# Nanobody swaps against an HTH gntR-type domain-containing protein from Streptomycetaceae

Target sequence: MNIDRSVPVWPQVADELRRRLDAGRYAAGERFPGTVDIAAEFKVSQSTAQKAVVALRKEGLLYTVLGQGSFVAEK

Starting nanobody, numbered sequentially like the target: EVQLVESGGGLVQPGRSLTLSCAASGFISSIEQMGWYRQAPGKQRELVAAIFARGTLYADSVKGRFTISRDNAKNSIYLQMNSLRPEDTALYYCAAAPPDSDTSGYWGQGTQVTVSS

In silico complex, binder last:
């Protein structure tokens, strides 16, 4: 995907990750990629990746297991 | 600056029920996920149940027996534990995940649940 860096970047990352979740790319309970891996894939800062992941968690698409990371929520 | 206080643990016979409570205080406006974890002797701490604004989740080992609930007015969560088994014996922790962290959070002191015949 192409990121438009003239506008805020983290919502674009969140939108693509949401699209992947909605398309069923991940099973419920599957570990979601960490912020380091997301930052590397999208070529964005780790803080940008974190903002995207936090947004998905607030939407209920992801949940956190403390000490283990983010996981895909059941629909 | 969040404090979590668990209560409700104890010794019960197999097949019985127990309700755990956890009250949150402090700067709780930033908490989006609360849940219960447990650690049995010699085992790693595991997630038991979690509640967030749009849903709940349960470990497979407790589905159908345990129910998590939240009272937002009291900033409290509860764990109703039915049909208790000896393998449910553990130290149960209340935990809260702030929105900006995926590896650390706030933990209560733990409350012991012992299921023994």

Every structure and binding effect described here is predicted by computation, not measured.

## Glutamine 33 to threonine

Q: Binder Gln33, in CDR1, hydrogen-bonds to the backbone of target Thr64. Would threonine strengthen the grip?

A: No, the predicted grip weakens, and no reliable pose emerges. Threonine is probably too short to reach that backbone. The start remains the working design.

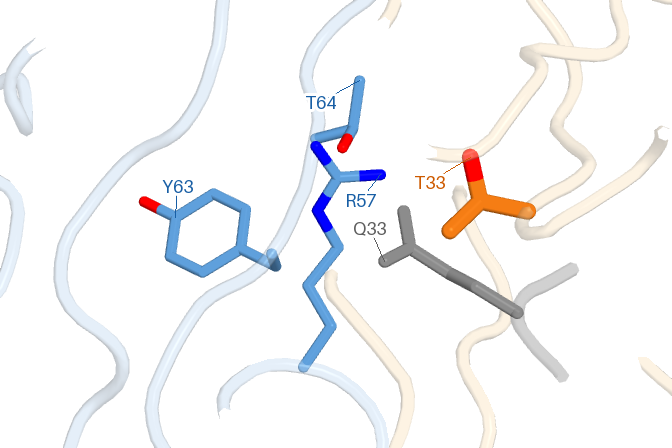
Glutamine 33 (gray) to threonine (orange), with target Arg57, Tyr63 and Thr64 in blue. In every panel, a dashed line is a polar contact in that particular model; the text goes by what most predictions agree on, which may be fewer bonds.

## Glutamine 33 to tyrosine, arginine 54 to tyrosine

Q: Binder Gln33 bonds to target Thr64, while Arg54 in CDR2 grazes target Glu59. What is this pair's predicted effect on binding?

A: Decline. The complex becomes uncertain. Losing glutamine's bond may contribute, but neither swap is tested alone.

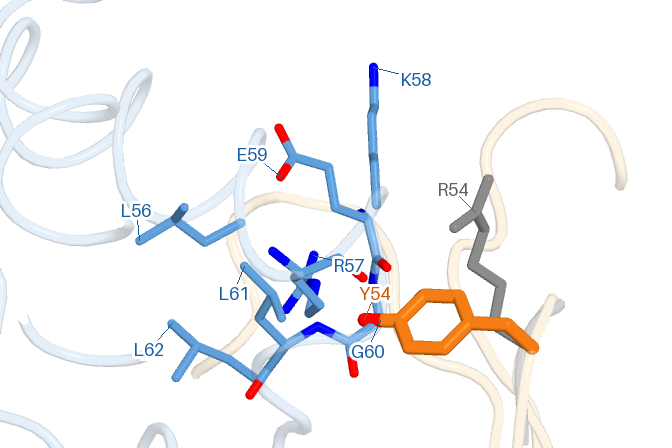
Arginine 54 to tyrosine, overlaid on the earlier pose beside target Leu56 through Leu62.

## Proline 99 to valine, serine 101 to glutamate

Q: Both CDR3 residues hydrogen-bond through their backbones to target Arg57. Does this variant become less sticky?

A: No, it is predicted to be about equally sticky. Val99 rests against target Lys58, but Glu101 only brushes Arg57. Binder Glu32 and Pro98 also lose contacts, perhaps cancelling any gain.

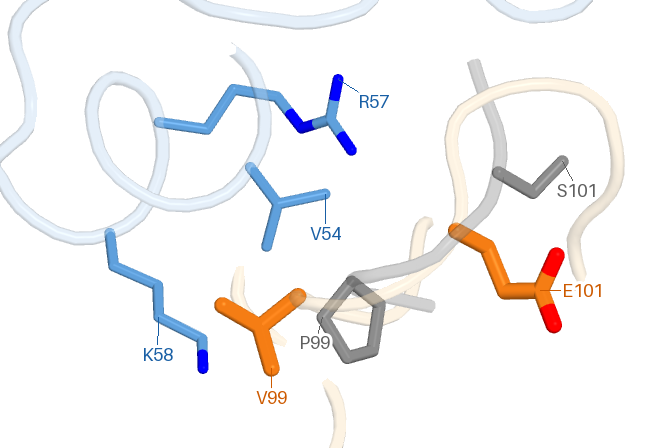
Proline 99 to valine and serine 101 to glutamate, with target Val54, Arg57 and Lys58.

## Aspartate 100 to asparagine

Q: The backbone of binder Asp100 hydrogen-bonds to target Gln50. Is this variant likely to gain or lose affinity?

A: Likely neither; predicted affinity holds. Asn100 only skims target Gln50, Val54 and Arg57, suggesting that neither the bond nor the charge is essential.

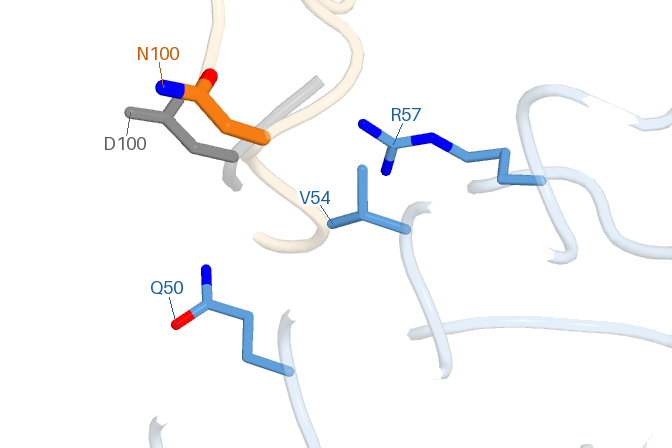
Aspartate 100 to asparagine, with target Gln50, Val54 and Arg57.

## Serine 29 to alanine

Q: Ser29 in CDR1 has no lasting target contact. Would the nanobody bind better or worse after this swap?

A: Neither, binding is expected to be similar. Alanine also stays clear, so the missing hydroxyl probably matters little.

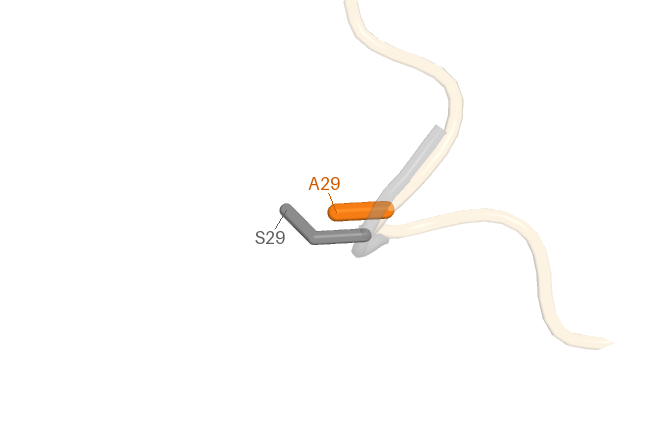
Serine 29 to alanine, with no target residue near enough to draw.

## Arginine 54 to tyrosine, serine 104 to methionine, glycine 105 to isoleucine

Q: Binder Arg54 grazes target Glu59, and binder Ser104 and Gly105 brush target Leu66. Is this variant an upgrade or a downgrade?

A: A predicted downgrade, with no settled pose. Added bulk near Leu66 may crowd the interface, though any of the three could be responsible.

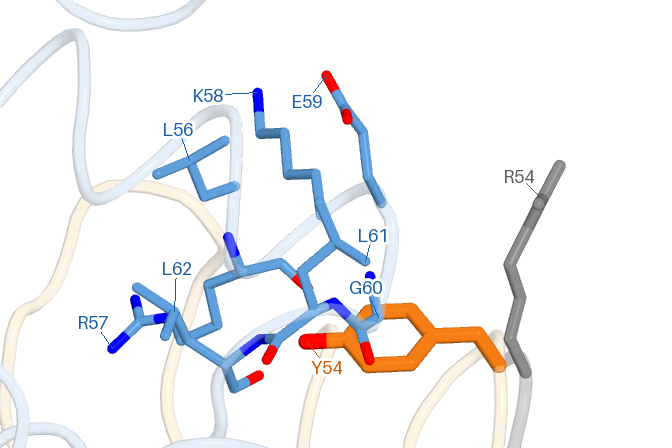
Arginine 54 to tyrosine, superimposed on the earlier pose near target Leu56 through Leu62.

## Alanine 97 to tryptophan

Q: Ala97 in CDR3 lightly touches target Leu66. Would tryptophan strengthen the grip?

A: No, the modelled grip weakens, and the binder cannot be placed reliably. The large indole ring probably overfills a space suited to a methyl group.

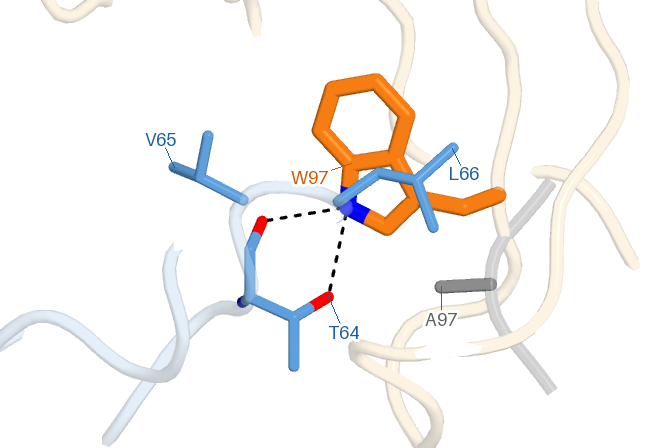
Alanine 97 to tryptophan, with target Thr64, Val65 and Leu66.

## Serine 104 to methionine

Q: Binder Ser104 just reaches target Leu66. What verdict describes this swap's predicted effect on binding?

A: Decline. Methionine alone is enough to leave the pose uncertain, suggesting that this part of CDR3 accommodates a long side chain poorly.

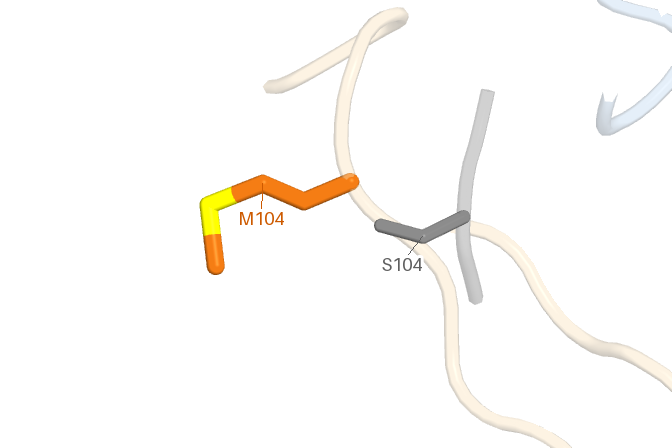
Serine 104 to methionine, with no target residue within drawing range.

## Serine 101 to isoleucine, aspartate 102 to asparagine, serine 104 to threonine

Q: Binder Ser101 bonds to target Arg57. Its neighbor Asp102 skims several target residues, including Thr64 and Gly69, and binder Ser104 brushes target Leu66. Does this variant become less sticky?

A: No, predicted stickiness is about equal. Ile101 nestles against target Gln50 and Val53, possibly offsetting the loss of contact at Asn102. Compact Thr104 still brushes Leu66.

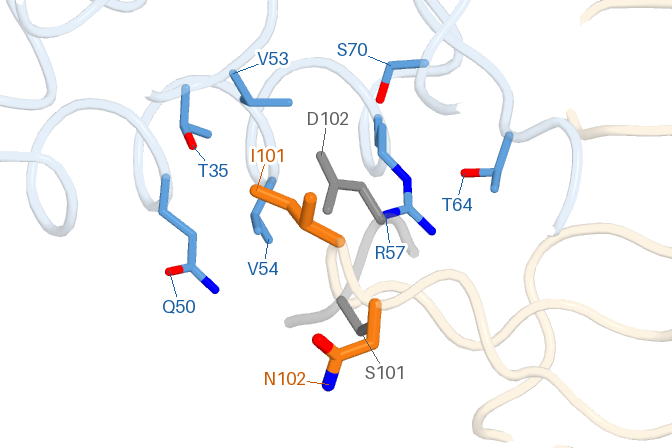
Serine 101 to isoleucine and aspartate 102 to asparagine, with target Gln50, Val53, Arg57 and Thr64.

## Phenylalanine 52 to leucine

Q: Phe52 in CDR2 lies against target Gly60, Tyr63 and Ala73. Is this variant likely to gain or lose affinity?

A: It is predicted to gain affinity, and becomes the working design. Leu52 keeps only the Tyr63 packing, so the contacts at this position do not explain the gain.

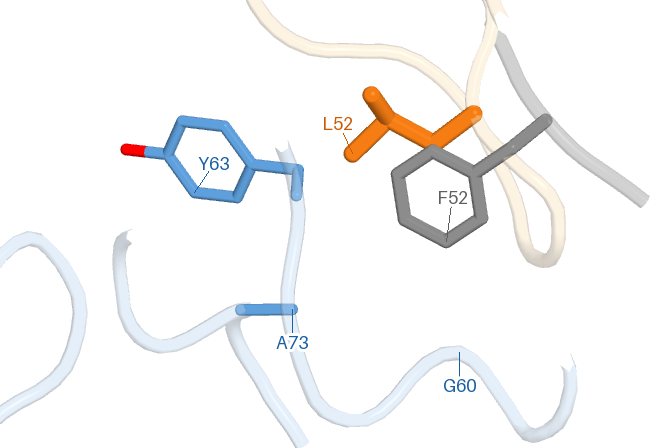
Phenylalanine 52 to leucine, with target Gly60, Tyr63 and Ala73.

## Leucine 52 to tyrosine, arginine 54 to alanine, serine 104 to phenylalanine

Q: Binder Leu52 meets target Tyr63, and binder Ser104 grazes target Leu66. Binder Arg54 now bonds to the target's Glu59 backbone and rests on its Gly60. Would this variant bind better or worse?

A: Far worse, by prediction, with no dependable pose. Removing arginine's bond while adding two aromatic rings could both loosen and crowd the interface.

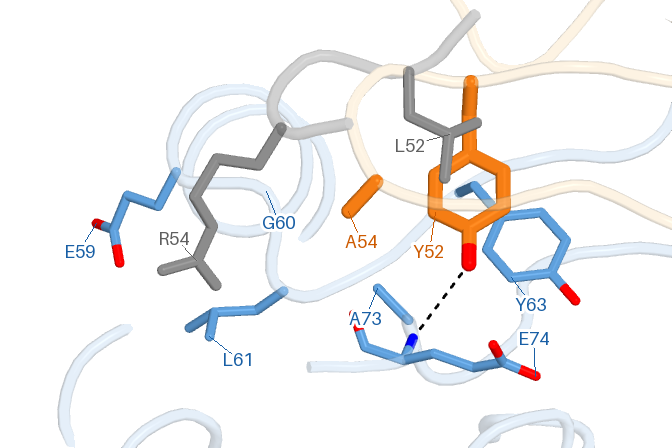
Arginine 54 to alanine and leucine 52 to tyrosine, with target Glu59, Gly60, Tyr63 and Ala73.

## Leucine 52 to phenylalanine, alanine 53 to leucine, arginine 54 to leucine

Q: In order, these CDR2 residues press on target Tyr63, skim its Arg57, Lys58 and Gly60, and bond to its Glu59 backbone. Is this variant an upgrade or a downgrade?

A: A large predicted downgrade, leaving the binder's placement unclear. Leucine may be too big for position 53, but its effect is not isolated.

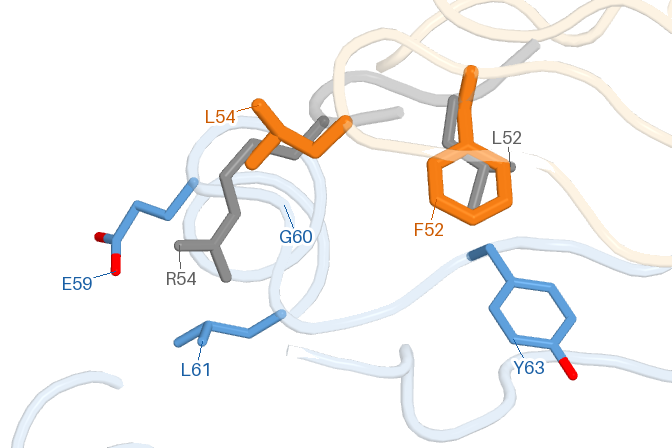
Arginine 54 to leucine and leucine 52 to phenylalanine, with target Glu59, Gly60, Leu61 and Tyr63.

## Serine 101 to asparagine

Q: In the working design, binder Ser101 only grazes target Thr64. Would asparagine strengthen the grip?

A: No, predicted binding stays roughly where it was, and serine is kept. Asn101 hydrogen-bonds to target Ser70, which may merely repay the cost of shedding water.

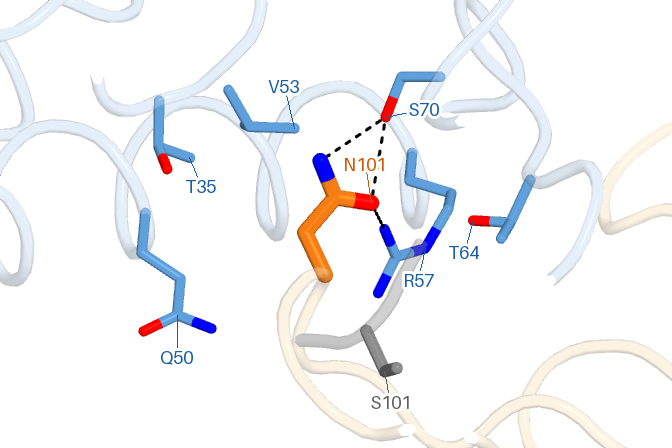
Serine 101 to asparagine, with target Arg57, Thr64 and Ser70.

## Glutamate 32 to asparagine

Q: Glu32 in CDR1 leans on target Arg57 and Lys58, forming a salt bridge with the arginine. What is this swap's predicted effect on binding?

A: Improvement. Asn32 hydrogen-bonds to the backbone of Arg57 and joins the working design. Its amide can donate a bond to a backbone carbonyl, as glutamate cannot, which may suit the end of this helix.

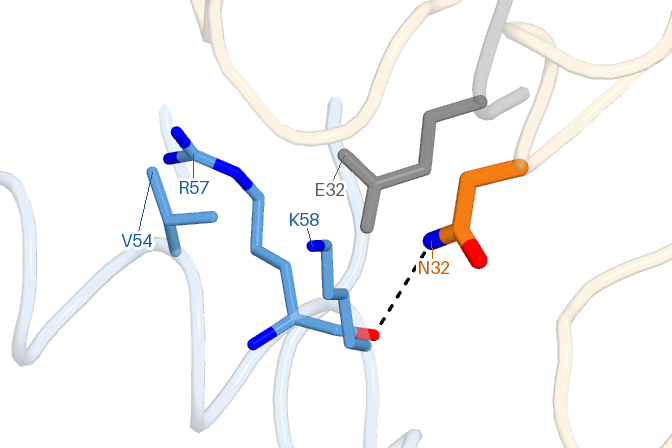
Glutamate 32 to asparagine, with target Val54, Arg57 and Lys58.

## Leucine 57 to valine, aspartate 102 to valine

Q: Binder Leu57 touches target Tyr63, while binder Asp102 rests on target Gly69, their backbones hydrogen-bonded. Does this variant become less sticky?

A: No, it is predicted to be stickier, and both swaps are kept. Val57 retains the Tyr63 contact. Val102 packs against target Thr64 and Gly69, shifting its backbone bond to Gly67. Binder Leu47 gains packing with target Tyr63 and Val65, and binder Lys63 forms a salt bridge with target Glu74. Together, the valines may seat the binder more snugly along the target's strands.

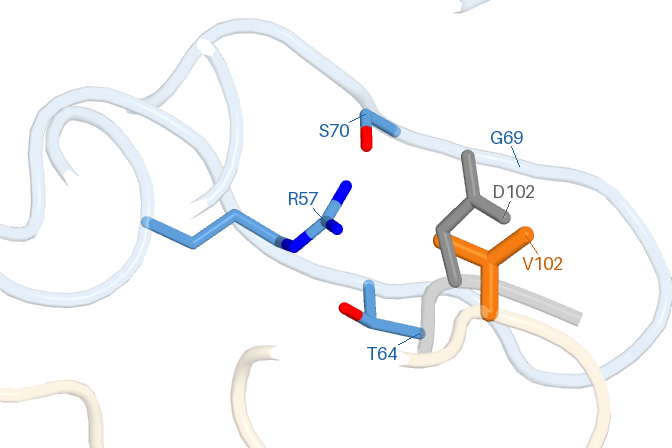
Aspartate 102 to valine, with target Arg57, Thr64, Gly69 and Ser70.

## Serine 101 to lysine, valine 102 to leucine, glycine 105 to serine

Q: In order, these CDR3 residues skim target Arg57 and Thr64, engage its Thr64, Gly67 and Gly69, and brush its Leu66. Is this variant likely to gain or lose affinity?

A: It is predicted to lose a great deal. Lys101 finds no steady partner, and Leu102 trades valine's contacts for target Arg57. Ser105 meets Leu66, but binder Ala97 loses its packing on Thr64 and Leu66. The loop probably shifts away from the strands.

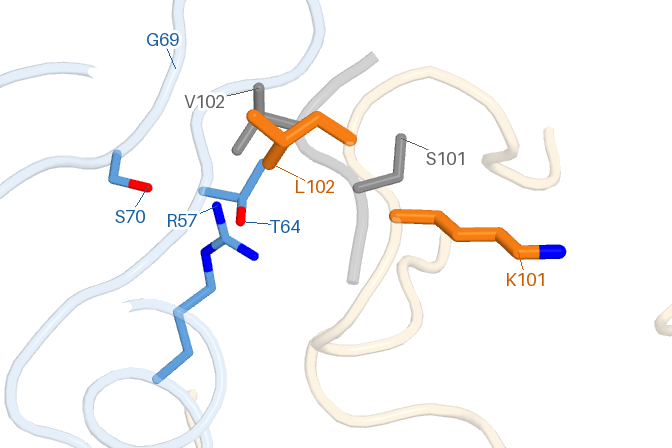
Valine 102 to leucine and serine 101 to lysine, with target Arg57, Thr64, Gly69 and Ser70.

## Alanine 53 to glycine, threonine 103 to aspartate

Q: Binder Ala53 grazes target Lys58 through Gly60, and binder Thr103 skims target Leu66 and Gly67. Would this variant bind better or worse?

A: Worse, according to the prediction. Gly53 loses contact, while Asp103 keeps the same light touches. A looser CDR2 or a charge beside nonpolar Leu66 could be the cost.

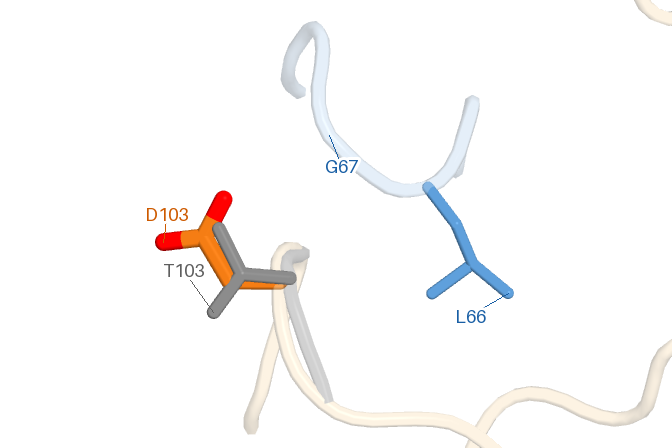
Threonine 103 to aspartate, with target Leu66 and Gly67.

## Leucine 52 to phenylalanine, arginine 54 to threonine, proline 99 to alanine

Q: Binder Leu52 meets target Tyr63, and binder Arg54 now only skims target Glu59 through Leu61. Binder Pro99 bonds through its backbone to target Arg57 and leans on the adjacent Lys58. Is this variant an upgrade or a downgrade?

A: A predicted upgrade, and all three swaps enter the working design. Phe52 again covers target Gly60, Tyr63 and Ala73, while Thr54 brushes target Glu59, Gly60 and Lys75. Ala99 preserves proline's contacts, and binder Leu47 lets go of Tyr63. Since leucine fares better earlier, the preference at position 52 may depend on its surroundings, or the other swaps may supply the gain.

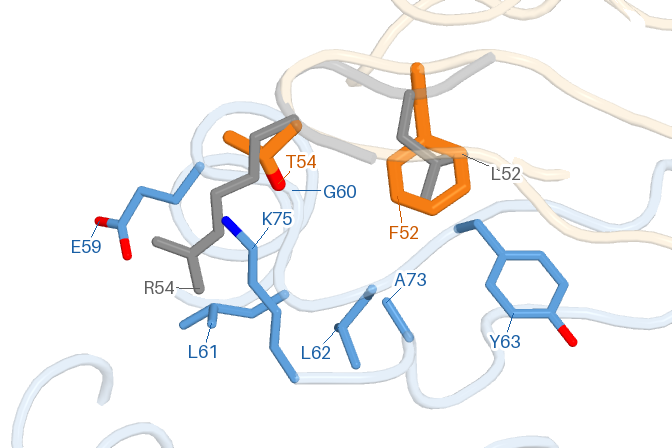
Leucine 52 to phenylalanine and arginine 54 to threonine, with target Glu59, Gly60, Tyr63, Ala73 and Lys75.

## Threonine 54 to glutamate

Q: Binder Thr54 lightly touches target Glu59, Gly60 and Lys75. Would glutamate strengthen the grip?

A: No, modelled binding stays about the same, and threonine remains. Glu54 makes no lasting contact, suggesting that those touches contribute little.

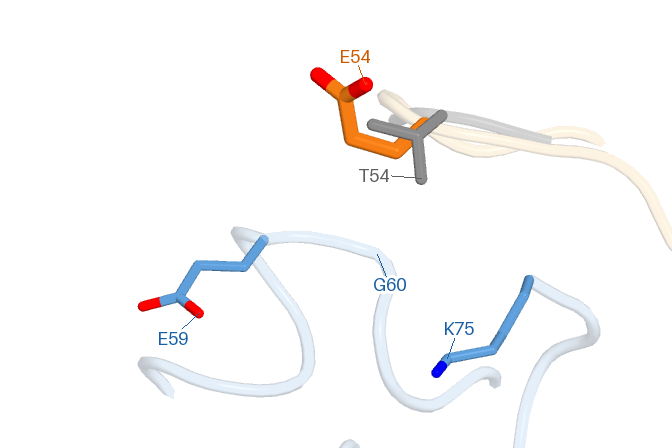
Threonine 54 to glutamate, with target Glu59, Gly60 and Lys75.

## What this target wants from a binder

The best design overall is: EVQLVESGGGLVQPGRSLTLSCAASGFISSINQMGWYRQAPGKQRELVAAIFATGTVYADSVKGRFTISRDNAKNSIYLQMNSLRPEDTALYYCAAAPADSVTSGYWGQGTQVTVSS

It is predicted to bind far better than the start, with a confidently modelled interface. It carries Asn32, Thr54, Val57, Ala99 and Val102, with the original Phe52 restored.

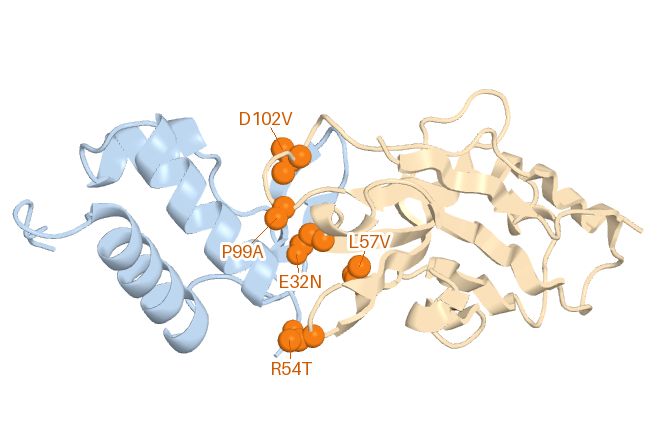
The final complex, with the target pale blue, the binder pale orange and side chains that differ from the start as orange spheres.

The predictions favor a binder that hydrogen-bonds to the target's backbone. The binder's Asn32 and Gln33 amides and Tyr37 hydroxyl do so at target Arg57, Thr64 and Leu66, respectively.

They also favor well-sized nonpolar side chains along the target's strands. Binder Phe52 and Val57 cover target Tyr63, and binder Leu47 and Trp107 meet target Val65 and Leu66. In CDR3, compact Ala97 and Val102 fit against target Thr64, while Ala99 holds target Arg57 and Lys58.

Binder positions 29, 54, 100 and 101 tolerate some change. The predictions argue against replacing Gln33 or adding bulk at 97 or 104. Less certainly, because these swaps come in groups, they also discourage changing Ala53, Val102, Thr103 or Gly105.